Edits to a nanobody against a YlbF family regulator

The target was a YlbF family regulator from Eubacteriales, or possibly one domain of it. The site lay mostly on helices, with a short loop contributing at one edge. Every structure and binding effect described here was a computational prediction, never a measurement.

Target sequence: MRQVINESKQLNEHIRASEEYRTYLRTKQALLENEELSRHLQEFRAKNYELQNRQGVNPYDEMIELTREYDELLHNSVVSDFLQAEQQICKLLQRVFDSIAEGLEFDYINE

Starting nanobody: QVQLQESGGGLVQAGGSLRLSCAASGNPSVLDYAGWYRQAPGKEREFVAAINFVDNTIYADSVKGRFTISRDNAKNTVYLQMNSLKPEDTAVYYCASGEKGYWGQGTQVTVSS

Folding the sequences together gives this model.
Amino acid sequence: MRQVINESKQLNEHIRASEEYRTYLRTKQALLENEELSRHLQEFRAKNYELQNRQGVNPYDEMIELTREYDELLHNSVVSDFLQAEQQICKLLQRVFDSIAEGLEFDYINE
Amino acid sequence: QVQLQESGGGLVQAGGSLRLSCAASGNPSVLDYAGWYRQAPGKEREFVAAINFVDNTIYADSVKGRFTISRDNAKNTVYLQMNSLKPEDTAVYYCASGEKGYWGQGTQVTVSS
Repeated sequence: MRQVINESKQLNEHIRASEEYRTYLRTKQALLENEELSRHLQEFRAKNYELQNRQGVNPYDEMIELTREYDELLHNSVVSDFLQAEQQICKLLQRVFDSIAEGLEFDYINE
Repeated sequence: QVQLQESGGGLVQAGGSLRLSCAASGNPSVLDYAGWYRQAPGKEREFVAAINFVDNTIYADSVKGRFTISRDNAKNTVYLQMNSLKPEDTAVYYCASGEKGYWGQGTQVTVSS
């Protein structure tokens, strides 16, 4: 147990030192310094979250419609840089989690 | 002409993983919007995941946390990483792209218990 936890803490340190995480922090800071862009992006994300939770009839077309509504915001360079950086750190984390979970098996006691 | 080619399907044990690929040819903007659907025998085609040009994503509740859609623009390819697979994930998986709804031919995924 203790060795596994220590290695996971080392992994966290490497993630925090990664270019993906550092770029995420820099682009996030630039976005947060612009209140108007930050507010608009929060609005877009709230609507996207509602779309995901609503279990809509045609989520593909609904995603397209929402994205078109926010086209100007999503093409703004400060917003675009942040979203791209965020996506890169999320991809890194997903690969890390997949690697940690790979090959883990549990046997359940069947009745 | 837009063409979509799925690959990566196959037979896998429950709890396993597969990565599906959808390679696009033709119009460069065809992958600005892309997604995955699936159809099990005797069932309606159902939504699995979608991604837009800013890599914003949507997932069906049944696959959230287990499946990940992604895109590689350099390869004109969309991926579906499927982890912790269950027998109920057994279906033909279809790639969709573009605003007009281009479709691939499908790739079979079979998850044995």

Residues are numbered sequentially along each chain, not by an antibody scheme. At the start, the binder's CDR2 loop stretched across target residues from F44 to Q87, while CDR1, CDR3 and the framework gathered around the target's N58 to R68. Each mutant was made from the current lead, initially this starting design, and compared with it.

1. F to L at position 53, in CDR2, versus the current lead: much weaker predicted binding. The ring had rested against the target's T67, L74 and H75, and with leucine the binder could not be placed reliably. Leucine is also hydrophobic, so the flat aromatic face was probably what mattered.

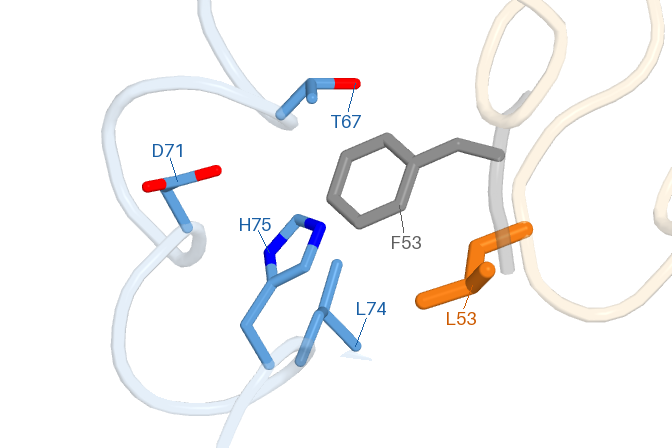
F to L at position 53, with the old side chain gray, the new one orange, and the target's T67, D71, L74 and H75 blue. Throughout, dashed lines are the polar contacts of just the one model drawn; the text goes by what most predictions agree on, which may be fewer bonds.

2. When it came to A to G at position 34, in CDR1, predicted binding got worse. The alanine had only grazed the target's Y60, yet the mutant's placement became uncertain. So little contact explained little, though glycine may have loosened the binder's backbone.

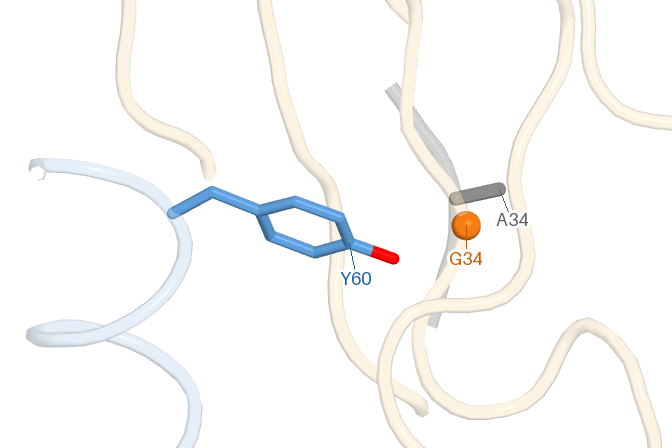
A to G at position 34, beside the target's Y60.

3. With I to F at position 51, in CDR2, the binder's modelled hold was far weaker. The isoleucine had hardly met the target's M63, and no dependable complex emerged with phenylalanine. This position usually faces into a nanobody's core, where a rigid ring might have distorted the loop's base.

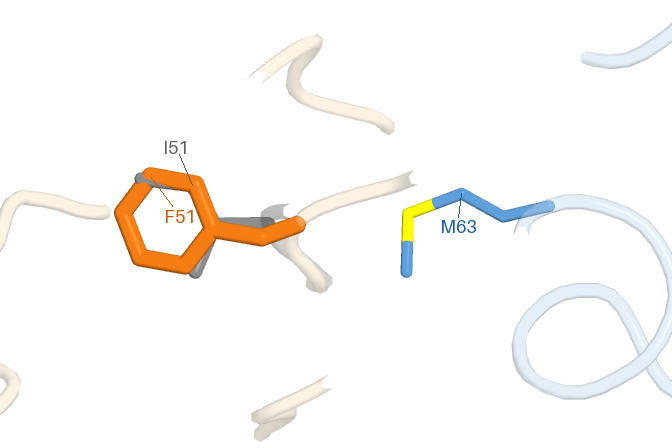
I to F at position 51, overlaid on the earlier pose near the target's M63.

4. N to G at position 56, in CDR2, sent predicted binding sharply down. The asparagine had leaned on the target's F44 and hydrogen-bonded to its N48, whereas the mutant had no clear binding position. Removing the side chain and making the loop more flexible could both have contributed.

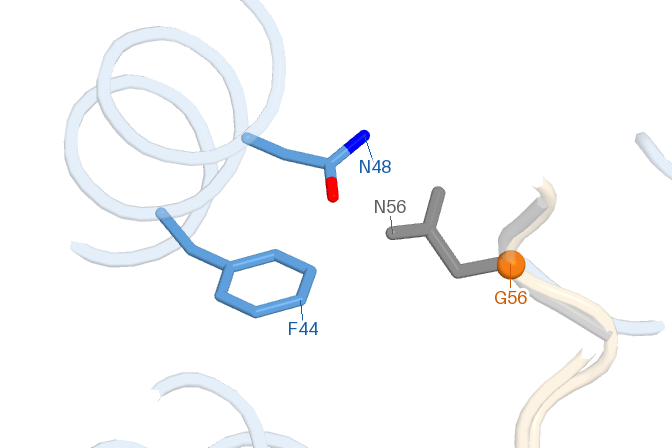
N to G at position 56, overlaid on the earlier pose with the target's F44 and N48.

5. The mutant with V to S at position 54, in CDR2, looked like a large step backward in the predictions. Valine had nestled against the target's L74 and L83, and serine left the docking unresolved. A small polar side chain was probably a poor partner for those oily leucines.

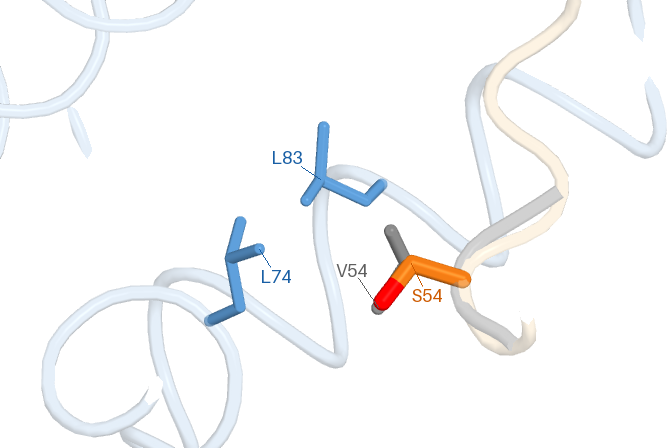
V to S at position 54, overlaid on the earlier pose with the target's L74 and L83.

6. E to Y at position 99, in CDR3, against the current lead: far weaker computed binding. Glutamate had lain along the target's I64 and formed a salt bridge with its R68. The tyrosine mutant gave no trustworthy arrangement, plausibly because a bulky neutral ring could not replace that charge pairing.

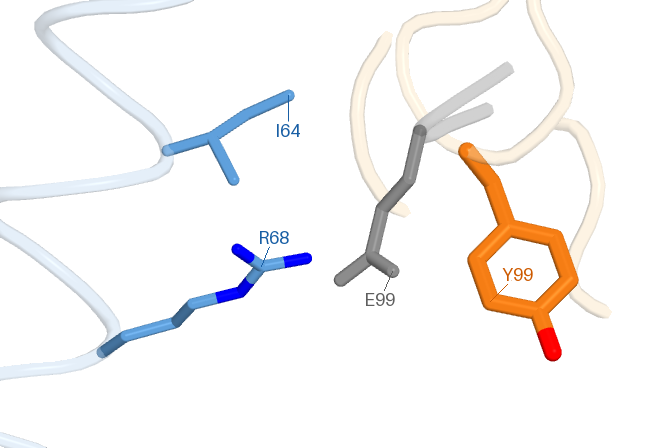
E to Y at position 99, overlaid on the earlier pose with the target's I64 and R68.

7. As for D to N at position 55 with I to L at position 58, both in CDR2, predicted binding got better. The asparagine kept aspartate's hydrogen bond to the target's Q87, with less packing and no negative charge. The leucine still touched the target's L51 and Q52 but traded M63 for P59. Neither edit could be credited alone, and both were carried into the new lead.

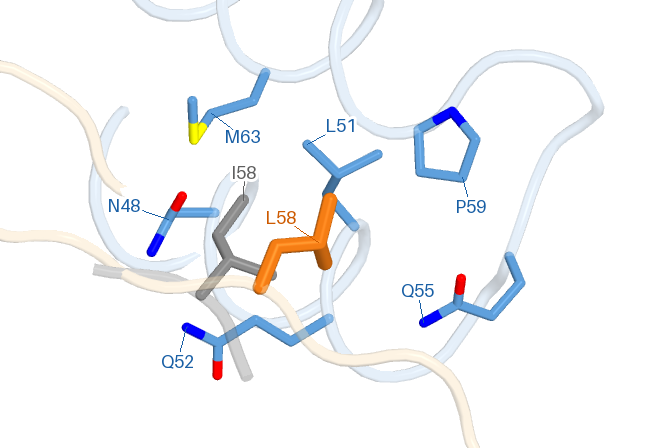
I to L at position 58, among the target's N48, L51, Q52, Q55, P59 and M63.

8. With N to F at position 52 and F to W at position 53, the binder's predicted grip was much weaker. The asparagine had sat against the target's M63 and T67, hydrogen-bonding to the latter, while its neighbor covered T67, L74 and H75. No convincing fit remained. Crowding or the loss of that bond were possible causes, but the edits could not be separated.

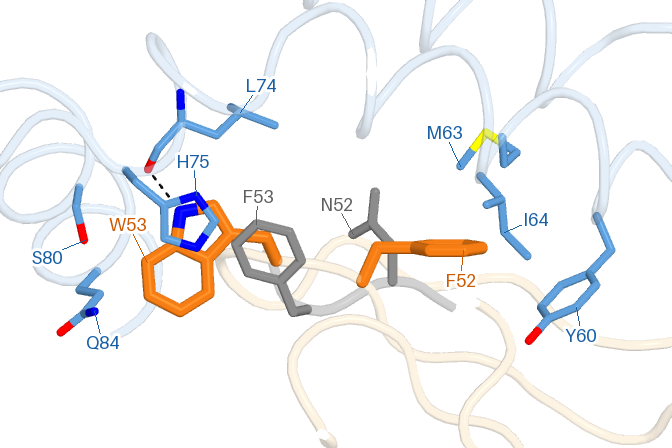
N to F at position 52 and F to W at position 53, with target residues including M63, L74 and H75.

9. N to Q at position 52, on its own, brought computed binding far below the current lead's. Glutamine offered the same amide one carbon farther out, yet the mutant found no settled position. The hydrogen bond to the target's T67 and the packing on M63 apparently depended on asparagine's shorter reach.

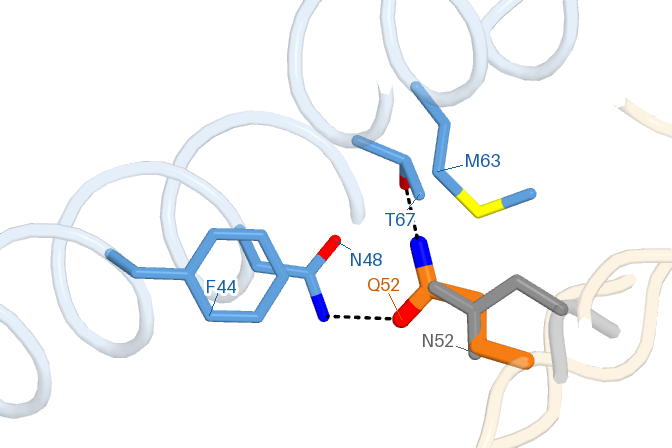
N to Q at position 52, with the target's F44, N48, M63 and T67.

10. The mutant combining Y to H at position 33, in CDR1, with N to T at position 52 looked like a major predicted setback. The tyrosine had covered the target's I64 and T67 and made a backbone hydrogen bond to Y60, while the asparagine bonded to T67. The complex could no longer be modelled with confidence. Both replacements were smaller and may have fallen short of their partners, though either could have been responsible.

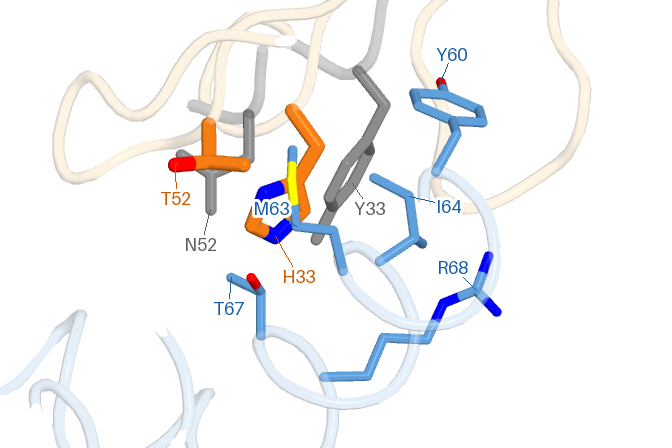
Y to H at position 33 and N to T at position 52, with the target's Y60, M63, I64, T67 and R68.

11. F to Y at position 53 versus the current lead: much stronger predicted binding. The ring stayed against the target's T67, L74 and H75, and a hydrogen bond to D71 appeared. A hydroxyl is a good donor to a carboxylate, so tyrosine likely added a polar anchor at no cost in packing. This mutant became the lead.

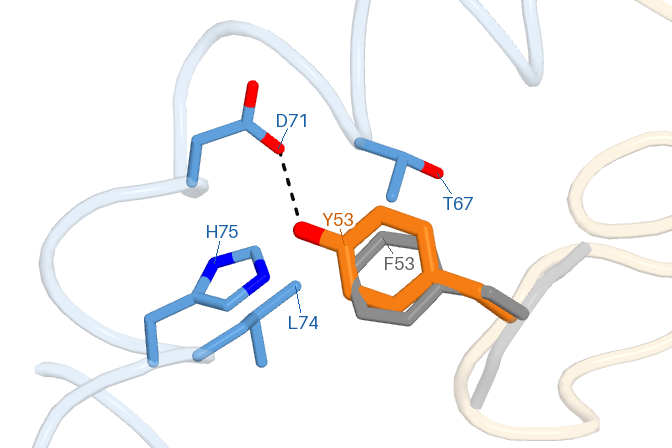
F to Y at position 53, with the target's T67, D71, L74 and H75.

12. When it came to S to Y at position 97, in CDR3, modelled binding got far worse. Serine and tyrosine alike only brushed the target's Y60, so the added bulk bought no new packing. The contacts did not explain the drop.

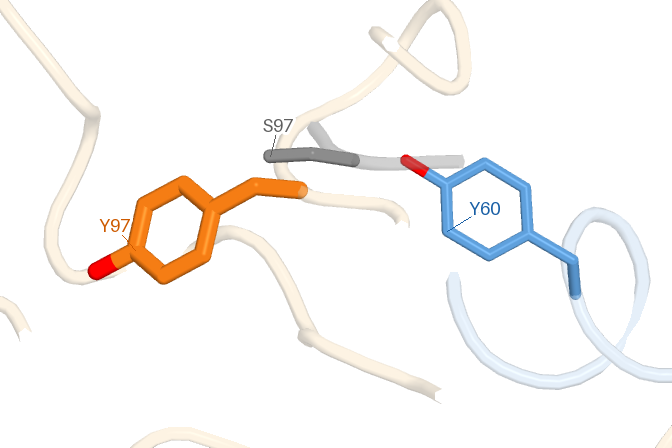
S to Y at position 97, beside the target's Y60.

13. With L to Y at position 58, the binder's predicted hold was stronger. Tyrosine kept leucine's contacts with the target's L51, Q52 and P59, extended to M63 and N48, and hydrogen-bonded to N48. Elsewhere, the binder's Y33 reached the target's M63, and the binder's Y37 bonded to the target's N58. The binder's N56 gave up its own bond to N48, while its F47 and V54 each shed some packing. The broader, polar-tipped side chain seemed to outweigh those losses, and the edit was carried forward.

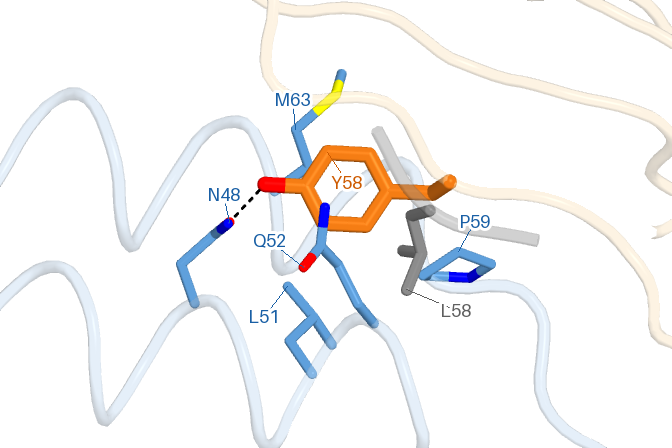
L to Y at position 58, with the target's N48, L51, Q52, P59 and M63.

14. I to R at position 51, together with Y to F at position 53, lowered predicted binding. Arginine, like isoleucine, scarcely touched the target's M63. Phenylalanine kept the ring contacts but lost the hydrogen bond to the target's D71. The binder's N55 also lost its bond to Q87, while its N56 gained contact with F44. Given mutant 11, the missing hydroxyl was a likely cause, but arginine's share remained unknown.

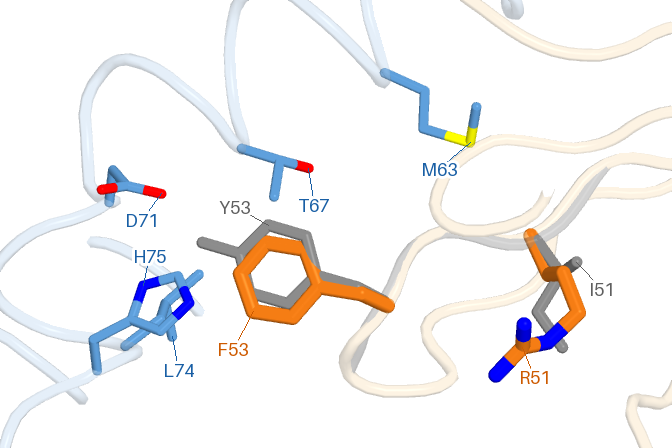
I to R at position 51 and Y to F at position 53, with the target's M63, T67, D71, L74 and H75.

15. The mutant with V to I at position 54 looked like a wash in the predictions. Isoleucine retained the contact with the target's L74 and the backbone hydrogen bond to Q87, and it also reached F44. Meanwhile, the binder's Y58 slipped off the target's P59. Gain and loss may have cancelled, and the lead kept valine.

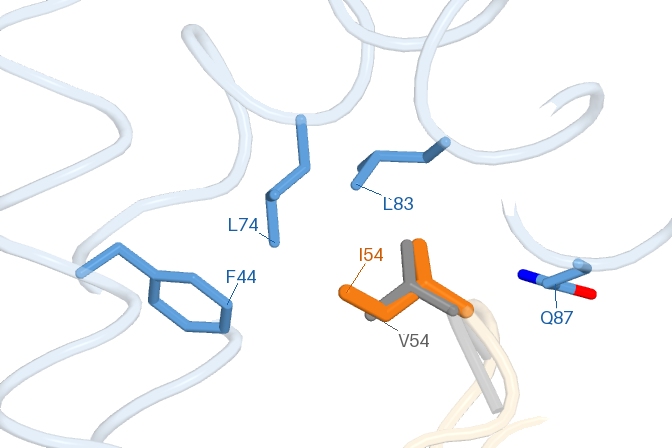
V to I at position 54, with the target's F44, L74, L83 and Q87.

16. G to E at position 35, in CDR1, against the current lead: far weaker predicted binding. Glycine had made only glancing contact with the target's Y60, and the mutant's orientation was left in doubt. There may have been no room there for a long, charged side chain.

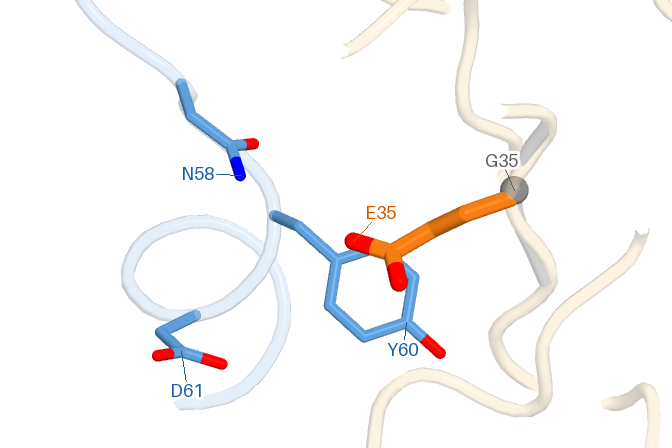
G to E at position 35, overlaid on the earlier pose with the target's N58, Y60 and D61.

The best design overall was mutant 13, which carried F to Y at position 53, D to N at position 55 and I to Y at position 58, the last by way of leucine. Its interface was modelled with confidence, and its predicted binding was far better than the starting design's.

Final nanobody: QVQLQESGGGLVQAGGSLRLSCAASGNPSVLDYAGWYRQAPGKEREFVAAINYVNNTYYADSVKGRFTISRDNAKNTVYLQMNSLKPEDTAVYYCASGEKGYWGQGTQVTVSS

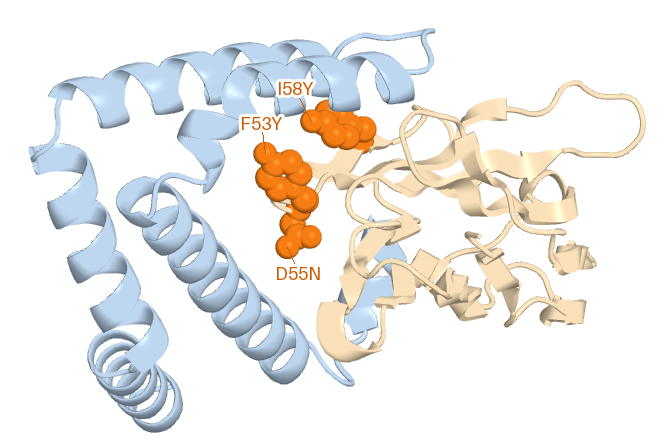
The final complex, with the target pale blue, the binder pale orange, and the side chains changed from the start as orange spheres.

For this target, the predictions favored a CDR2 whose aromatic side chains could both pack and hydrogen-bond. The binder's Y53 covered the target's T67, L74 and H75 while bonding to D71, and its Y58 spanned the target's L51, Q52, P59 and M63 while bonding to N48. Position 52 suited a short amide beside the target's T67, and position 54 suited valine or isoleucine against L74. Asparagine at position 55 served the target's Q87, although it was never tested alone.

Outside CDR2, the favored design kept an acidic E99 opposite the target's R68 and Y33 across the target's M63, I64 and T67. The binder's Y37 and F47, never edited, met the target around N58 and P59.

The predictions argued against leucine at binder position 53, a longer amide at 52, serine at 54, tyrosine at 99 and glycine at 34 or 56. They also disfavored a ring at 51 or 97 and glutamate at 35, positions that hardly touched the target but were not free to take any side chain.